# Fitting a nanobody to an ABM domain-containing protein

An aspartate stands out on one strand of this ABM domain-containing protein, placing a negative charge between a loop phenylalanine and a serine. That strand, the loop and a neighbouring helical surface form the site our nanobody faces.

Target sequence: MAVLVHSEGADWNQELYQATFDRVIPDRSDPPAGLIAHFAGPVEQGGWQVVDVWESEEAFRRFMEEAVLPAAKDLGAPPFDSHLGEVRNSLIP

Starting nanobody: QVQLQESGGGLVQAGGSLRLSCTTSGRGIVIFVISWFRQAPGEEREFVGAISWDSGKTYYADSVKGRFTISRDNAKNTFYLQMNSLKTEDTAVYYCAAGMTFYYDTPELYRYWGQGTQVTVSS

In silico complex, binder last:
């Protein structure tokens, strides 16, 4: 079941996000297995957010475990939250 | 937001047992690990043990290994710390913490913390 994942880190910024992204997706033509869509940007009152769509919660959790969380630790990154929801409708023009 | 609430603390004689509970609540929050930490007066927060959300695999500090056991209910909303063969040095405020981390013994990587529950072990 496809999932919508919203992640937000109040102490994250563009520089930290980009450093993490570059480590975990070094080749944009070879994205993580199960990633459908990825959007990222600043939060108006500070911080950074990411909205992902994944083929499954398992695919998201595997990528977090194997790539994102190790990279964030190596970079000394502050914590962030992820909220997961079921995809019940979609439109990609 | 994840909300964590500990319960089950109290006074117990050395050699006795207590079971602490950590109830988690929150809509749609992704958690990778639930951990127990403790803090005695004037000391830094010390790792006690952890349980992986997905696998249920448990990890323990050497000081409690063999005496403490972490488990979860079938709904995965409540986690337990069973403390056996308690010693006076186990006296502390016990905290549960939830996070998106696999580096379970590093308190700075946990976003969510309970208020703590006091455990006092008398001789």
């Amino acid at each position: 079941m496809a999932v919508l994942v919203h992640s937000e880190g109040a102490d994250w910024n563009q520089e930290l996000y980009q450093a993490t992204f570059d480590r975990v997706i070094p080749d944009r033509s070879d994205p993580p297995a199960g990633l459908i869509a990825h959007f990222a940007g600043p939060v108006e009152q500070g911080g950074w957010q990411v909205v992902d769509v994944w083929e499954s919660e398992e695919a998201f959790r595997r990528f977090m475990e194997e790539a994102v969380l190790p990279a964030a630790k190596d970079l000394g990154a502050p914590p962030f939250d992820s909220h997961l929801g079921e995809v019940r409708n979609s439109l990609i023009p | 937001q994840v909300q964590l609430q500990e319960s089950g603390g109290g006074l117990v004689q050395a050699g006795g047992s207590l079971r602490l509970s950590c109830t988690t609540s929150g809509r749609g929050i992704v958690i990778f690990v639930i951990s127990w930490f403790r803090q005695a007066p004037g000391e830094e927060r010390e790792f006690v043990g952890a349980i992986s959300w997905d696998s249920g695999k448990t990890y323990y500090a050497d000081s409690v290994k063999g005496r403490f056991t972490i488990s979860r209910d079938n709904a995965k909303n409540t986690f337990y710390l069973q403390m056996n063969s308690l010693k006076t040095e186990d006296t502390a405020v016990y905290y549960c913490a939830a996070g998106m981390t696999f580096y379970y013994d590093t308190p700075e990587l946990y976003r969510y913390w309970g208020q703590g529950t006091q455990v006092t072990v008398s001789s």

All structures and binding effects here are computed, and only experiments could confirm them. Numbering runs sequentially along each chain, without an antibody scheme. Residues named between 57 and 84 belong to the target, and all others to the binder.

Initially, the binder's CDR1 lies along the target strand, with Val30 against Phe60, Ser82 and Leu84, and Phe32 against helical Arg61, Met64 and Leu69. In CDR2, Asp54 forms a salt bridge with Arg61. In CDR3, Met100 covers Phe80 through Ser82, and Arg111 pairs with that aspartate, Asp81.

Each trial edits the best design so far, called the template, and is compared with it. Edits carry forward only where stated.

## Trial 1

Q: What does I29P+F102S, spanning CDR1 and CDR3, do?

A: It is predicted to boost binding, and both edits enter the template. Pro29 keeps isoleucine's contact with target His83 and adds Asp81. Ser102 trades phenylalanine's packing against Glu65 and Leu69 for a hydrogen bond to the Leu69 backbone and contact with Lys73. Binder Ser52 gains a bond to Glu65, while Gly28 and Tyr112 lose theirs to the strand. Neither edit can be credited alone.

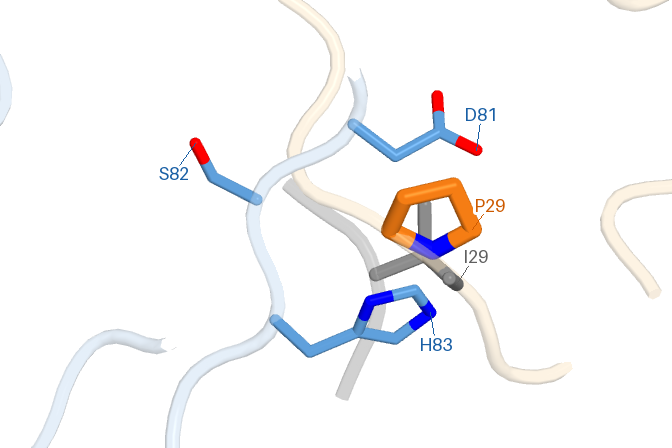
I29P beside target Asp81, Ser82 and His83, with the old side chain gray, the new one orange and target residues blue. Each close-up shows one of several predicted models, with close polar atoms joined by dashes; a bond that most other predictions lack is treated as absent in the text.

## Trial 2

Q: How does I31E+W53E, in CDR1 and CDR2, fare?

A: Predicted binding diminishes sharply, and no reliable pose emerges. Ile31 bonded to target Arg61 through its backbone, and Trp53 only grazed that residue. A nearby arginine apparently does not ensure a welcome for glutamates.

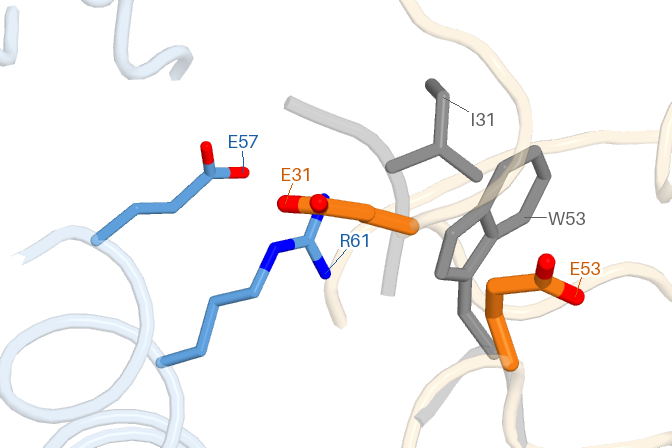
I31E+W53E laid onto the template's pose, near target Glu57 and Arg61.

## Trial 3

Q: What follows from S52Q in CDR2?

A: Binding is predicted to stay about level. Serine's hydrogen bond to target Glu65 gives way to glutamine packing against the same residue, seemingly an even exchange.

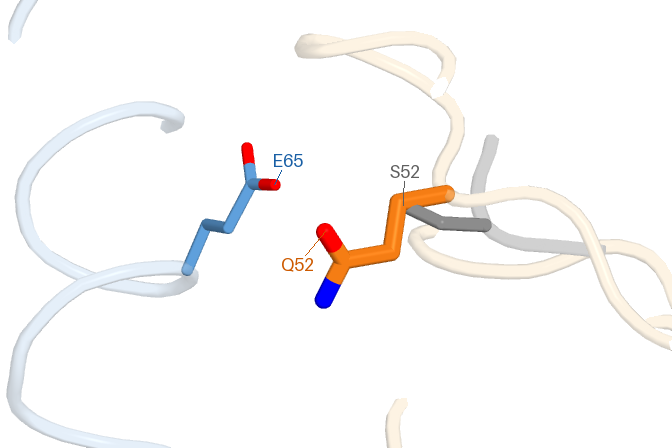
S52Q beside target Glu65.

## Trial 4

Q: Does L109V in CDR3 change anything?

A: Expected binding hardly moves. Leucine rests on target Pro79, which the shorter valine scarcely reaches, so this contact probably contributes little.

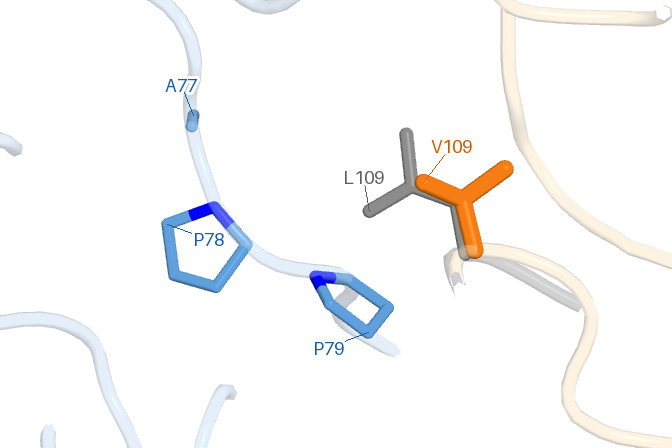
L109V near target Ala77, Pro78 and Pro79.

## Trial 5

Q: What is the effect of Y103L+R111D in CDR3?

A: The pair is predicted to diminish binding. Leu103 still meets target Lys73, but Asp111 replaces the salt bridge to Asp81 with a close like charge. Repulsion is a plausible cause, though the tyrosine's removal may matter too. Binder Ser102 also loses its bond to Leu69, and Leu109 its contact with Pro79.

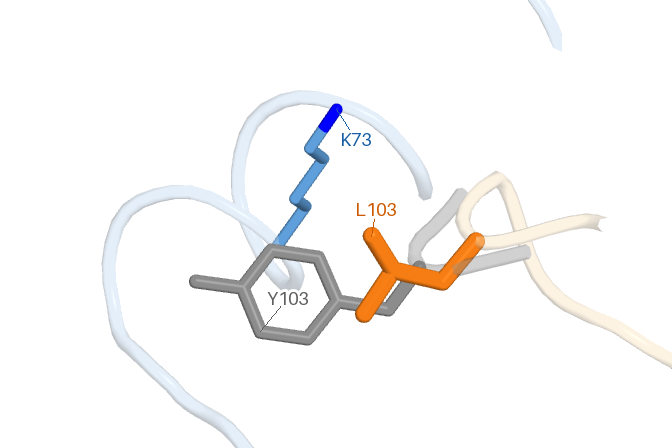
Y103L beside target Lys73.

## Trial 6

Q: What happens with F32T in CDR1?

A: Computed binding diminishes greatly, leaving no trustworthy pose. The phenylalanine ring lay across target Arg61, Met64 and Leu69. Small, polar threonine probably cannot cover this largely hydrophobic patch.

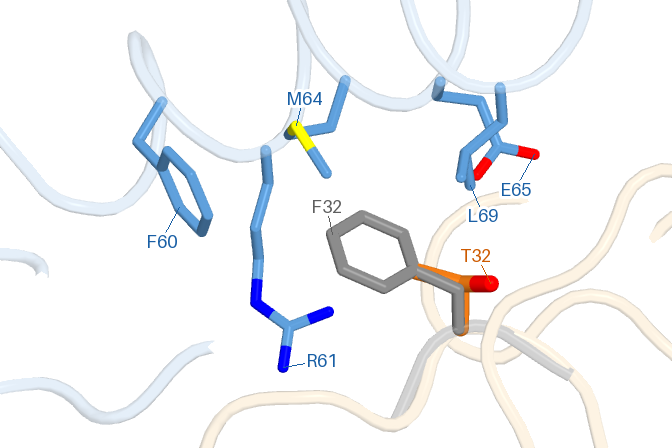
F32T laid onto the template's pose, among target Phe60, Arg61, Met64, Glu65 and Leu69.

## Trial 7

Q: How does the design respond to V30S in CDR1?

A: The edit is predicted to diminish binding severely, and the binder cannot be placed with confidence. Val30 nestled against target Phe60, Ser82 and Leu84 while its backbone bonded to that of Ser82. Serine offers the same backbone, which points to lost nonpolar packing as the cause.

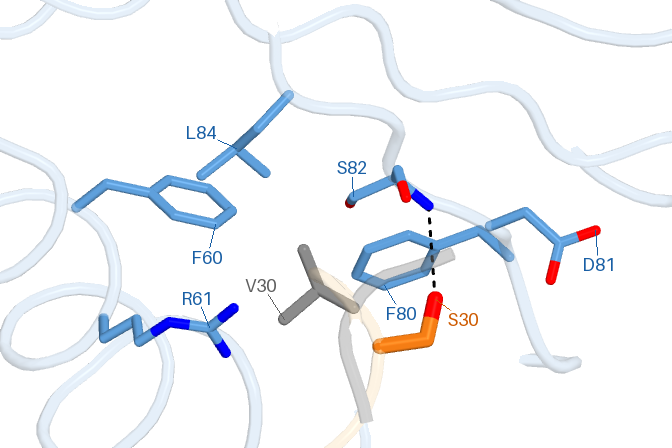
V30S with target Phe60, Ser82, Leu84 and their neighbours.

## Trial 8

Q: What does M100T do in CDR3?

A: It is predicted to boost binding greatly and joins the template. Methionine spread across target Met64, Phe80, Asp81 and Ser82. Threonine keeps the Asp81 contact and hydrogen-bonds to both Asp81 and the Phe80 backbone, while binder Thr101 settles against Pro79. A compact polar side chain seems to suit this junction of loop and strand.

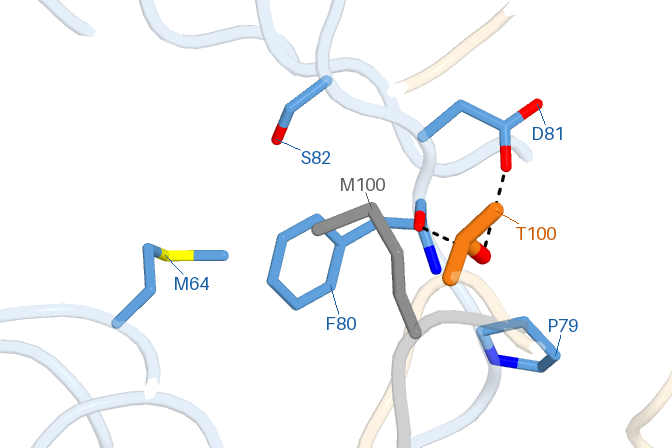
M100T among target Met64, Pro79, Phe80, Asp81 and Ser82.

## Trial 9

Q: How does P29T+Y103I, in CDR1 and CDR3, compare?

A: Modelled binding diminishes. Thr29 hydrogen-bonds to target His83 in place of proline's packing against Asp81 and His83. Ile103 retains Lys73 but lacks tyrosine's bond to the Ala77 backbone. Either loss could contribute, as could binder Phe32 shifting from Phe60 toward Glu65.

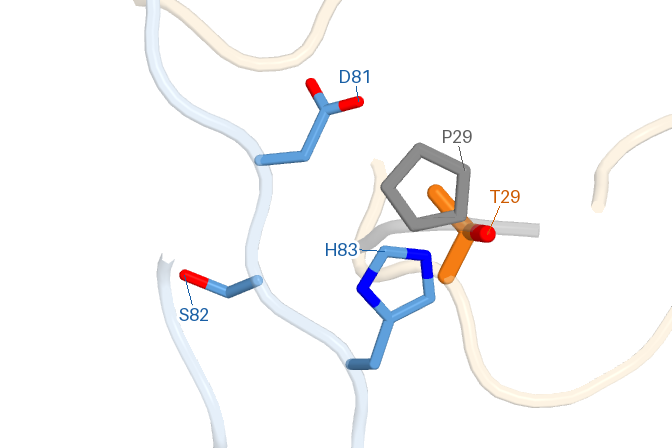
P29T beside target Asp81, Ser82 and His83.

## Trial 10

Q: What comes of T100E+Y103V in CDR3?

A: Together they are predicted to diminish binding steeply. Glu100 gains hydrogen bonds to target Ser82, but gives up threonine's bonds and brings a negative charge beside Asp81. Val103 touches Lys73 without bonding to Ala77. The new contacts apparently cannot offset the combined losses and repulsion.

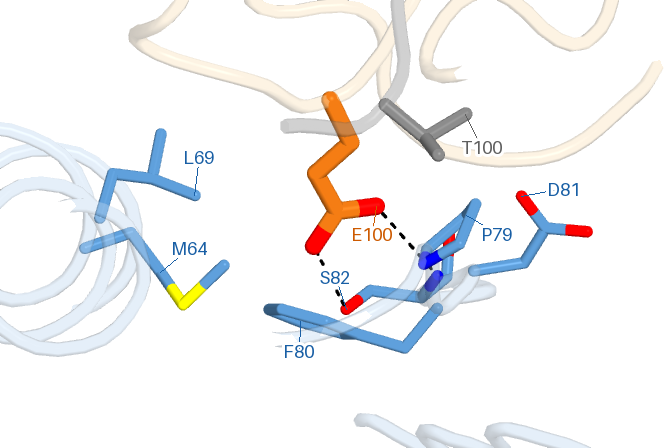
T100E with target Met64, Phe80, Asp81, Ser82 and their neighbours.

## Trial 11

Q: Where does S102G+Y110F, also in CDR3, leave the design?

A: Predicted binding is essentially unchanged. Glycine drops serine's hydrogen bond to target Leu69 and most of its contact there, while position 110 has no consistent partner either way. The bond looks dispensable, although new packing by binder Phe32 and Tyr112 may compensate.

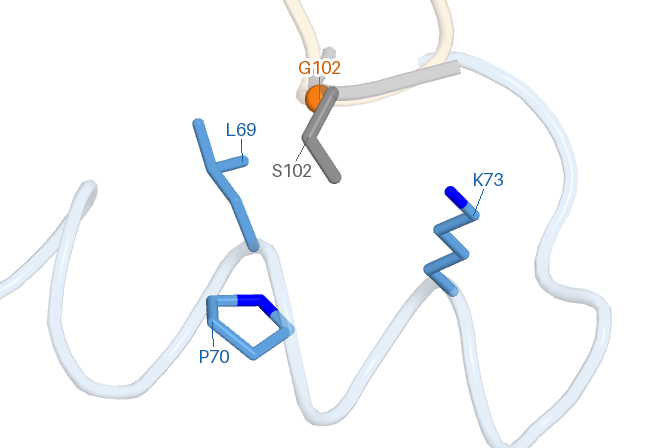
S102G near target Leu69, Pro70 and Lys73.

## Trial 12

Q: What is the result of F32W+Y103D, in CDR1 and CDR3?

A: Binding is expected to diminish. Trp32 keeps phenylalanine's partners and adds target Glu65, but binder Val30 loses Phe60 and Ile31 loses its bond to Arg61. Asp103 touches Lys73 without the Ala77 bond. The larger ring may displace CDR1, though its effect cannot be separated from the aspartate's.

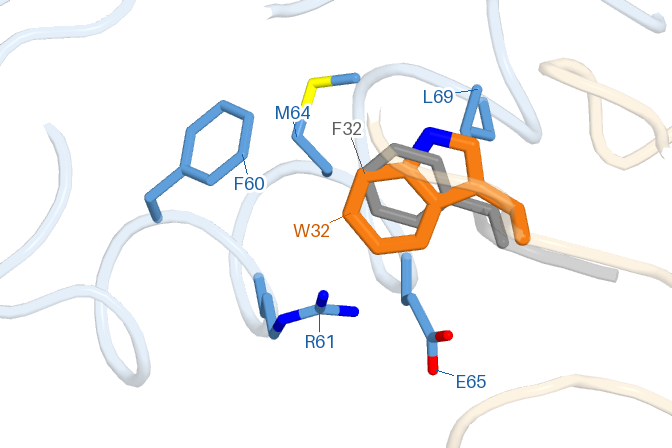
F32W among target Phe60, Arg61, Met64, Glu65 and Leu69.

## Trial 13

Q: How does CDR1 take P29L+F32I?

A: Computed binding holds roughly steady. Leu29 meets target Asp81 and His83 as proline did. Ile32 keeps only Leu69 among the ring's partners, while binder Gly28 regains its backbone bond to Leu84. Set beside F32T, this suggests that hydrophobicity matters more than aromaticity at 32, unless Leu29 masks a cost.

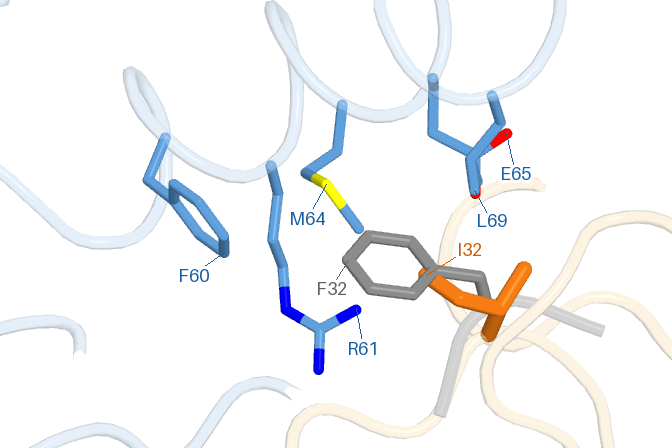
F32I among target Phe60, Arg61, Met64, Glu65 and Leu69.

## Trial 14

Q: What happens when T100S removes a methyl group from CDR3?

A: It is predicted to diminish binding greatly. Despite keeping a hydroxyl, serine loses the bonds to target Phe80 and Asp81 and only brushes Leu69 and Phe80. Binder Thr101 also leaves Pro79. Threonine's methyl probably helps hold the hydroxyl and the loop in position.

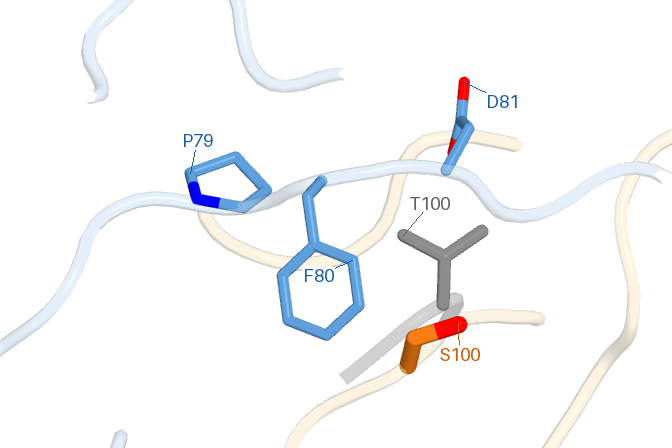
T100S beside target Pro79, Phe80 and Asp81.

## Trial 15

Q: How does V30D in CDR1 fare?

A: Modelled binding diminishes drastically, with no dependable pose. Valine's place against target Phe60 and Leu84 is probably a costly one in which to bury a charge, consistent with the result for polar serine.

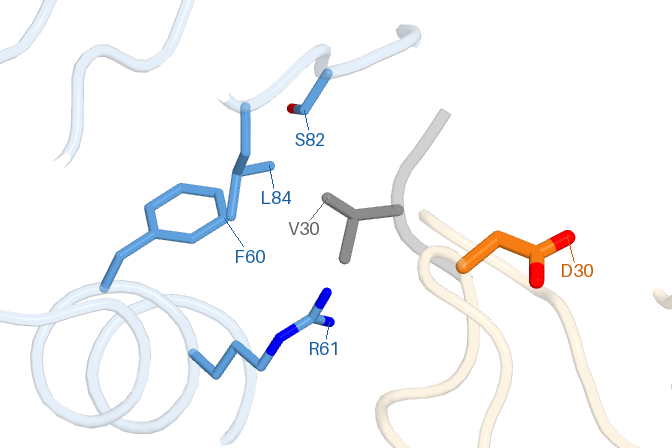
V30D among target Phe60, Arg61, Ser82 and Leu84.

## Trial 16

Q: What does Y112D do at the end of CDR3?

A: This edit is predicted to diminish binding. Tyrosine only skimmed target Asp81, and aspartate makes no lasting contact, so the contacts do not explain the result. Longer-range repulsion from Asp81 is one possibility.

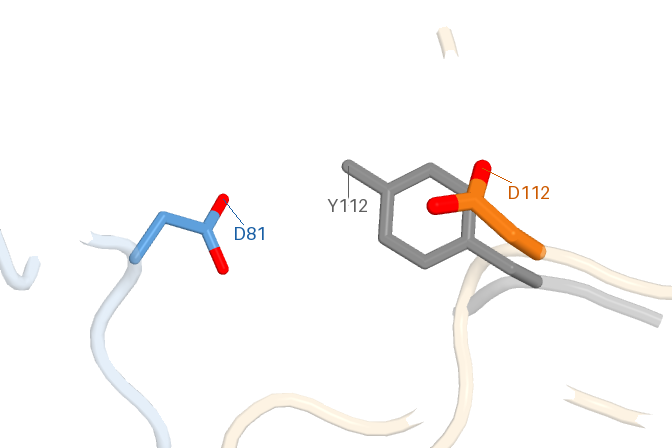
Y112D near target Asp81.

## Trial 17

Q: What follows from V30S+L109I, in CDR1 and CDR3?

A: Predicted binding diminishes sharply, and the pose becomes uncertain. Val30 occupied the target patch around Phe60 and Leu84, while Leu109 touched Pro79. V30S alone had a similar effect on an earlier template, making it the likely cause.

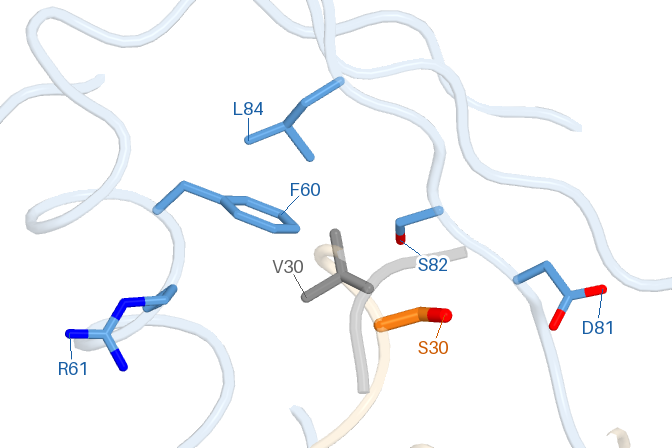
V30S among target Phe60, Arg61, Asp81, Ser82 and Leu84.

## Trial 18

Q: How does I31Q+D54Y, in CDR1 and CDR2, compare?

A: The combination is expected to diminish binding. Gln31 preserves the backbone bond to target Arg61. Tyr54 spreads over Glu58, Arg61, Arg62 and Glu65 but forfeits the Arg61 salt bridge, and binder Thr100 loses its bonds to Phe80 and Asp81. Broader helix contact may come at the expense of the fit in CDR3.

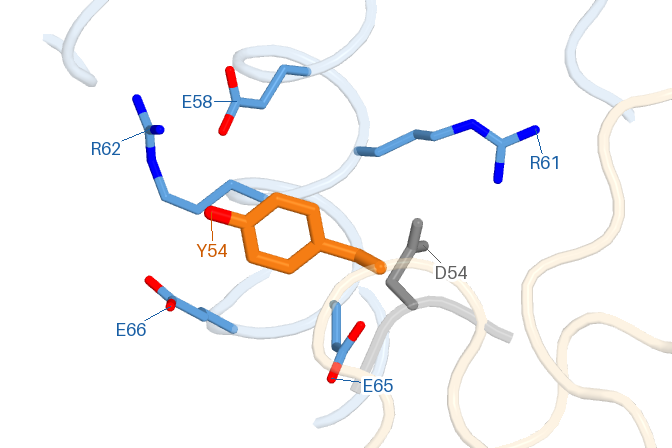
D54Y beside target Glu58, Arg61, Arg62, Glu65 and Glu66.

## Trial 19

Q: What is the effect of S52Q+T101S, in CDR2 and CDR3?

A: The pair is predicted to boost binding, and both edits are kept. Gln52 packs against target Glu65 in place of serine's hydrogen bond, and Ser101 retains Pro79. The backbones of binder Asp54 and Ser55 gain bonds to Glu65, perhaps outweighing those lost from Thr100 to Asp81 and Ser102 to Leu69. S52Q alone was neutral, but on an earlier template, so the credit remains unresolved.

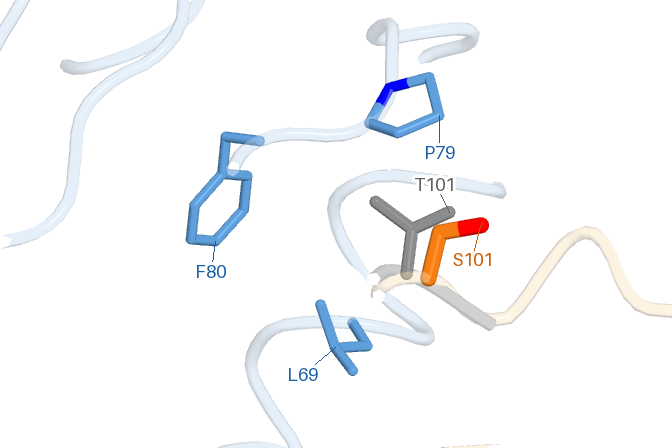
T101S near target Leu69, Pro79 and Phe80.

## The resulting design

The best design overall carries I29P+S52Q+M100T+T101S+F102S. These edits are predicted to boost binding greatly over the start, and the interface is modelled with confidence.

Final sequence: QVQLQESGGGLVQAGGSLRLSCTTSGRGPVIFVISWFRQAPGEEREFVGAIQWDSGKTYYADSVKGRFTISRDNAKNTFYLQMNSLKTEDTAVYYCAAGTSSYYDTPELYRYWGQGTQVTVSS

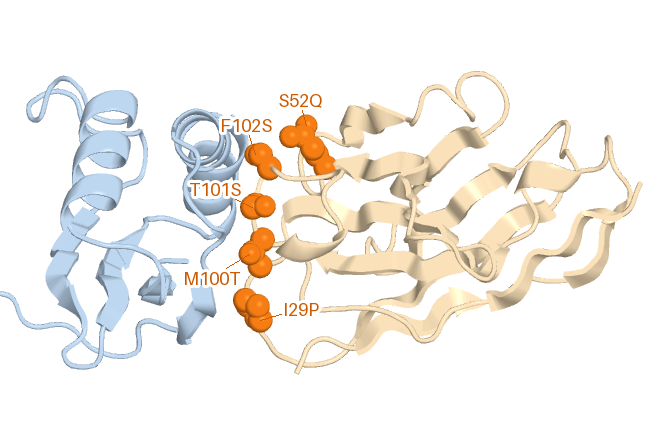
The whole final complex, with the target pale blue, the binder pale orange and side chains that differ from the start as orange spheres.

## What this target wants

The predictions favor a hydrophobic CDR1 anchor: valine at 30 against target Phe60 and Leu84, with its backbone paired to Ser82, and a sizeable nonpolar residue at 32 against Leu69. Phenylalanine serves there, as does isoleucine alongside Leu29.

In CDR3 they strongly favor threonine at 100, bonded to the target's Phe80 backbone, over methionine or serine. They also support keeping Tyr103 by Lys73 and Ala77, Arg111 opposite Asp81, and CDR2's Asp54 opposite Arg61, although these were changed only in paired edits. Binder positions 102, 109 and 110 tolerate conservative changes, and Gln52 with Ser101 is favored as a pair.

The predictions argue against serine or aspartate at 30, a small polar residue at 32, paired glutamates at 31 and 53, and acidic side chains at 100, 111 or 112, near the target's Asp81.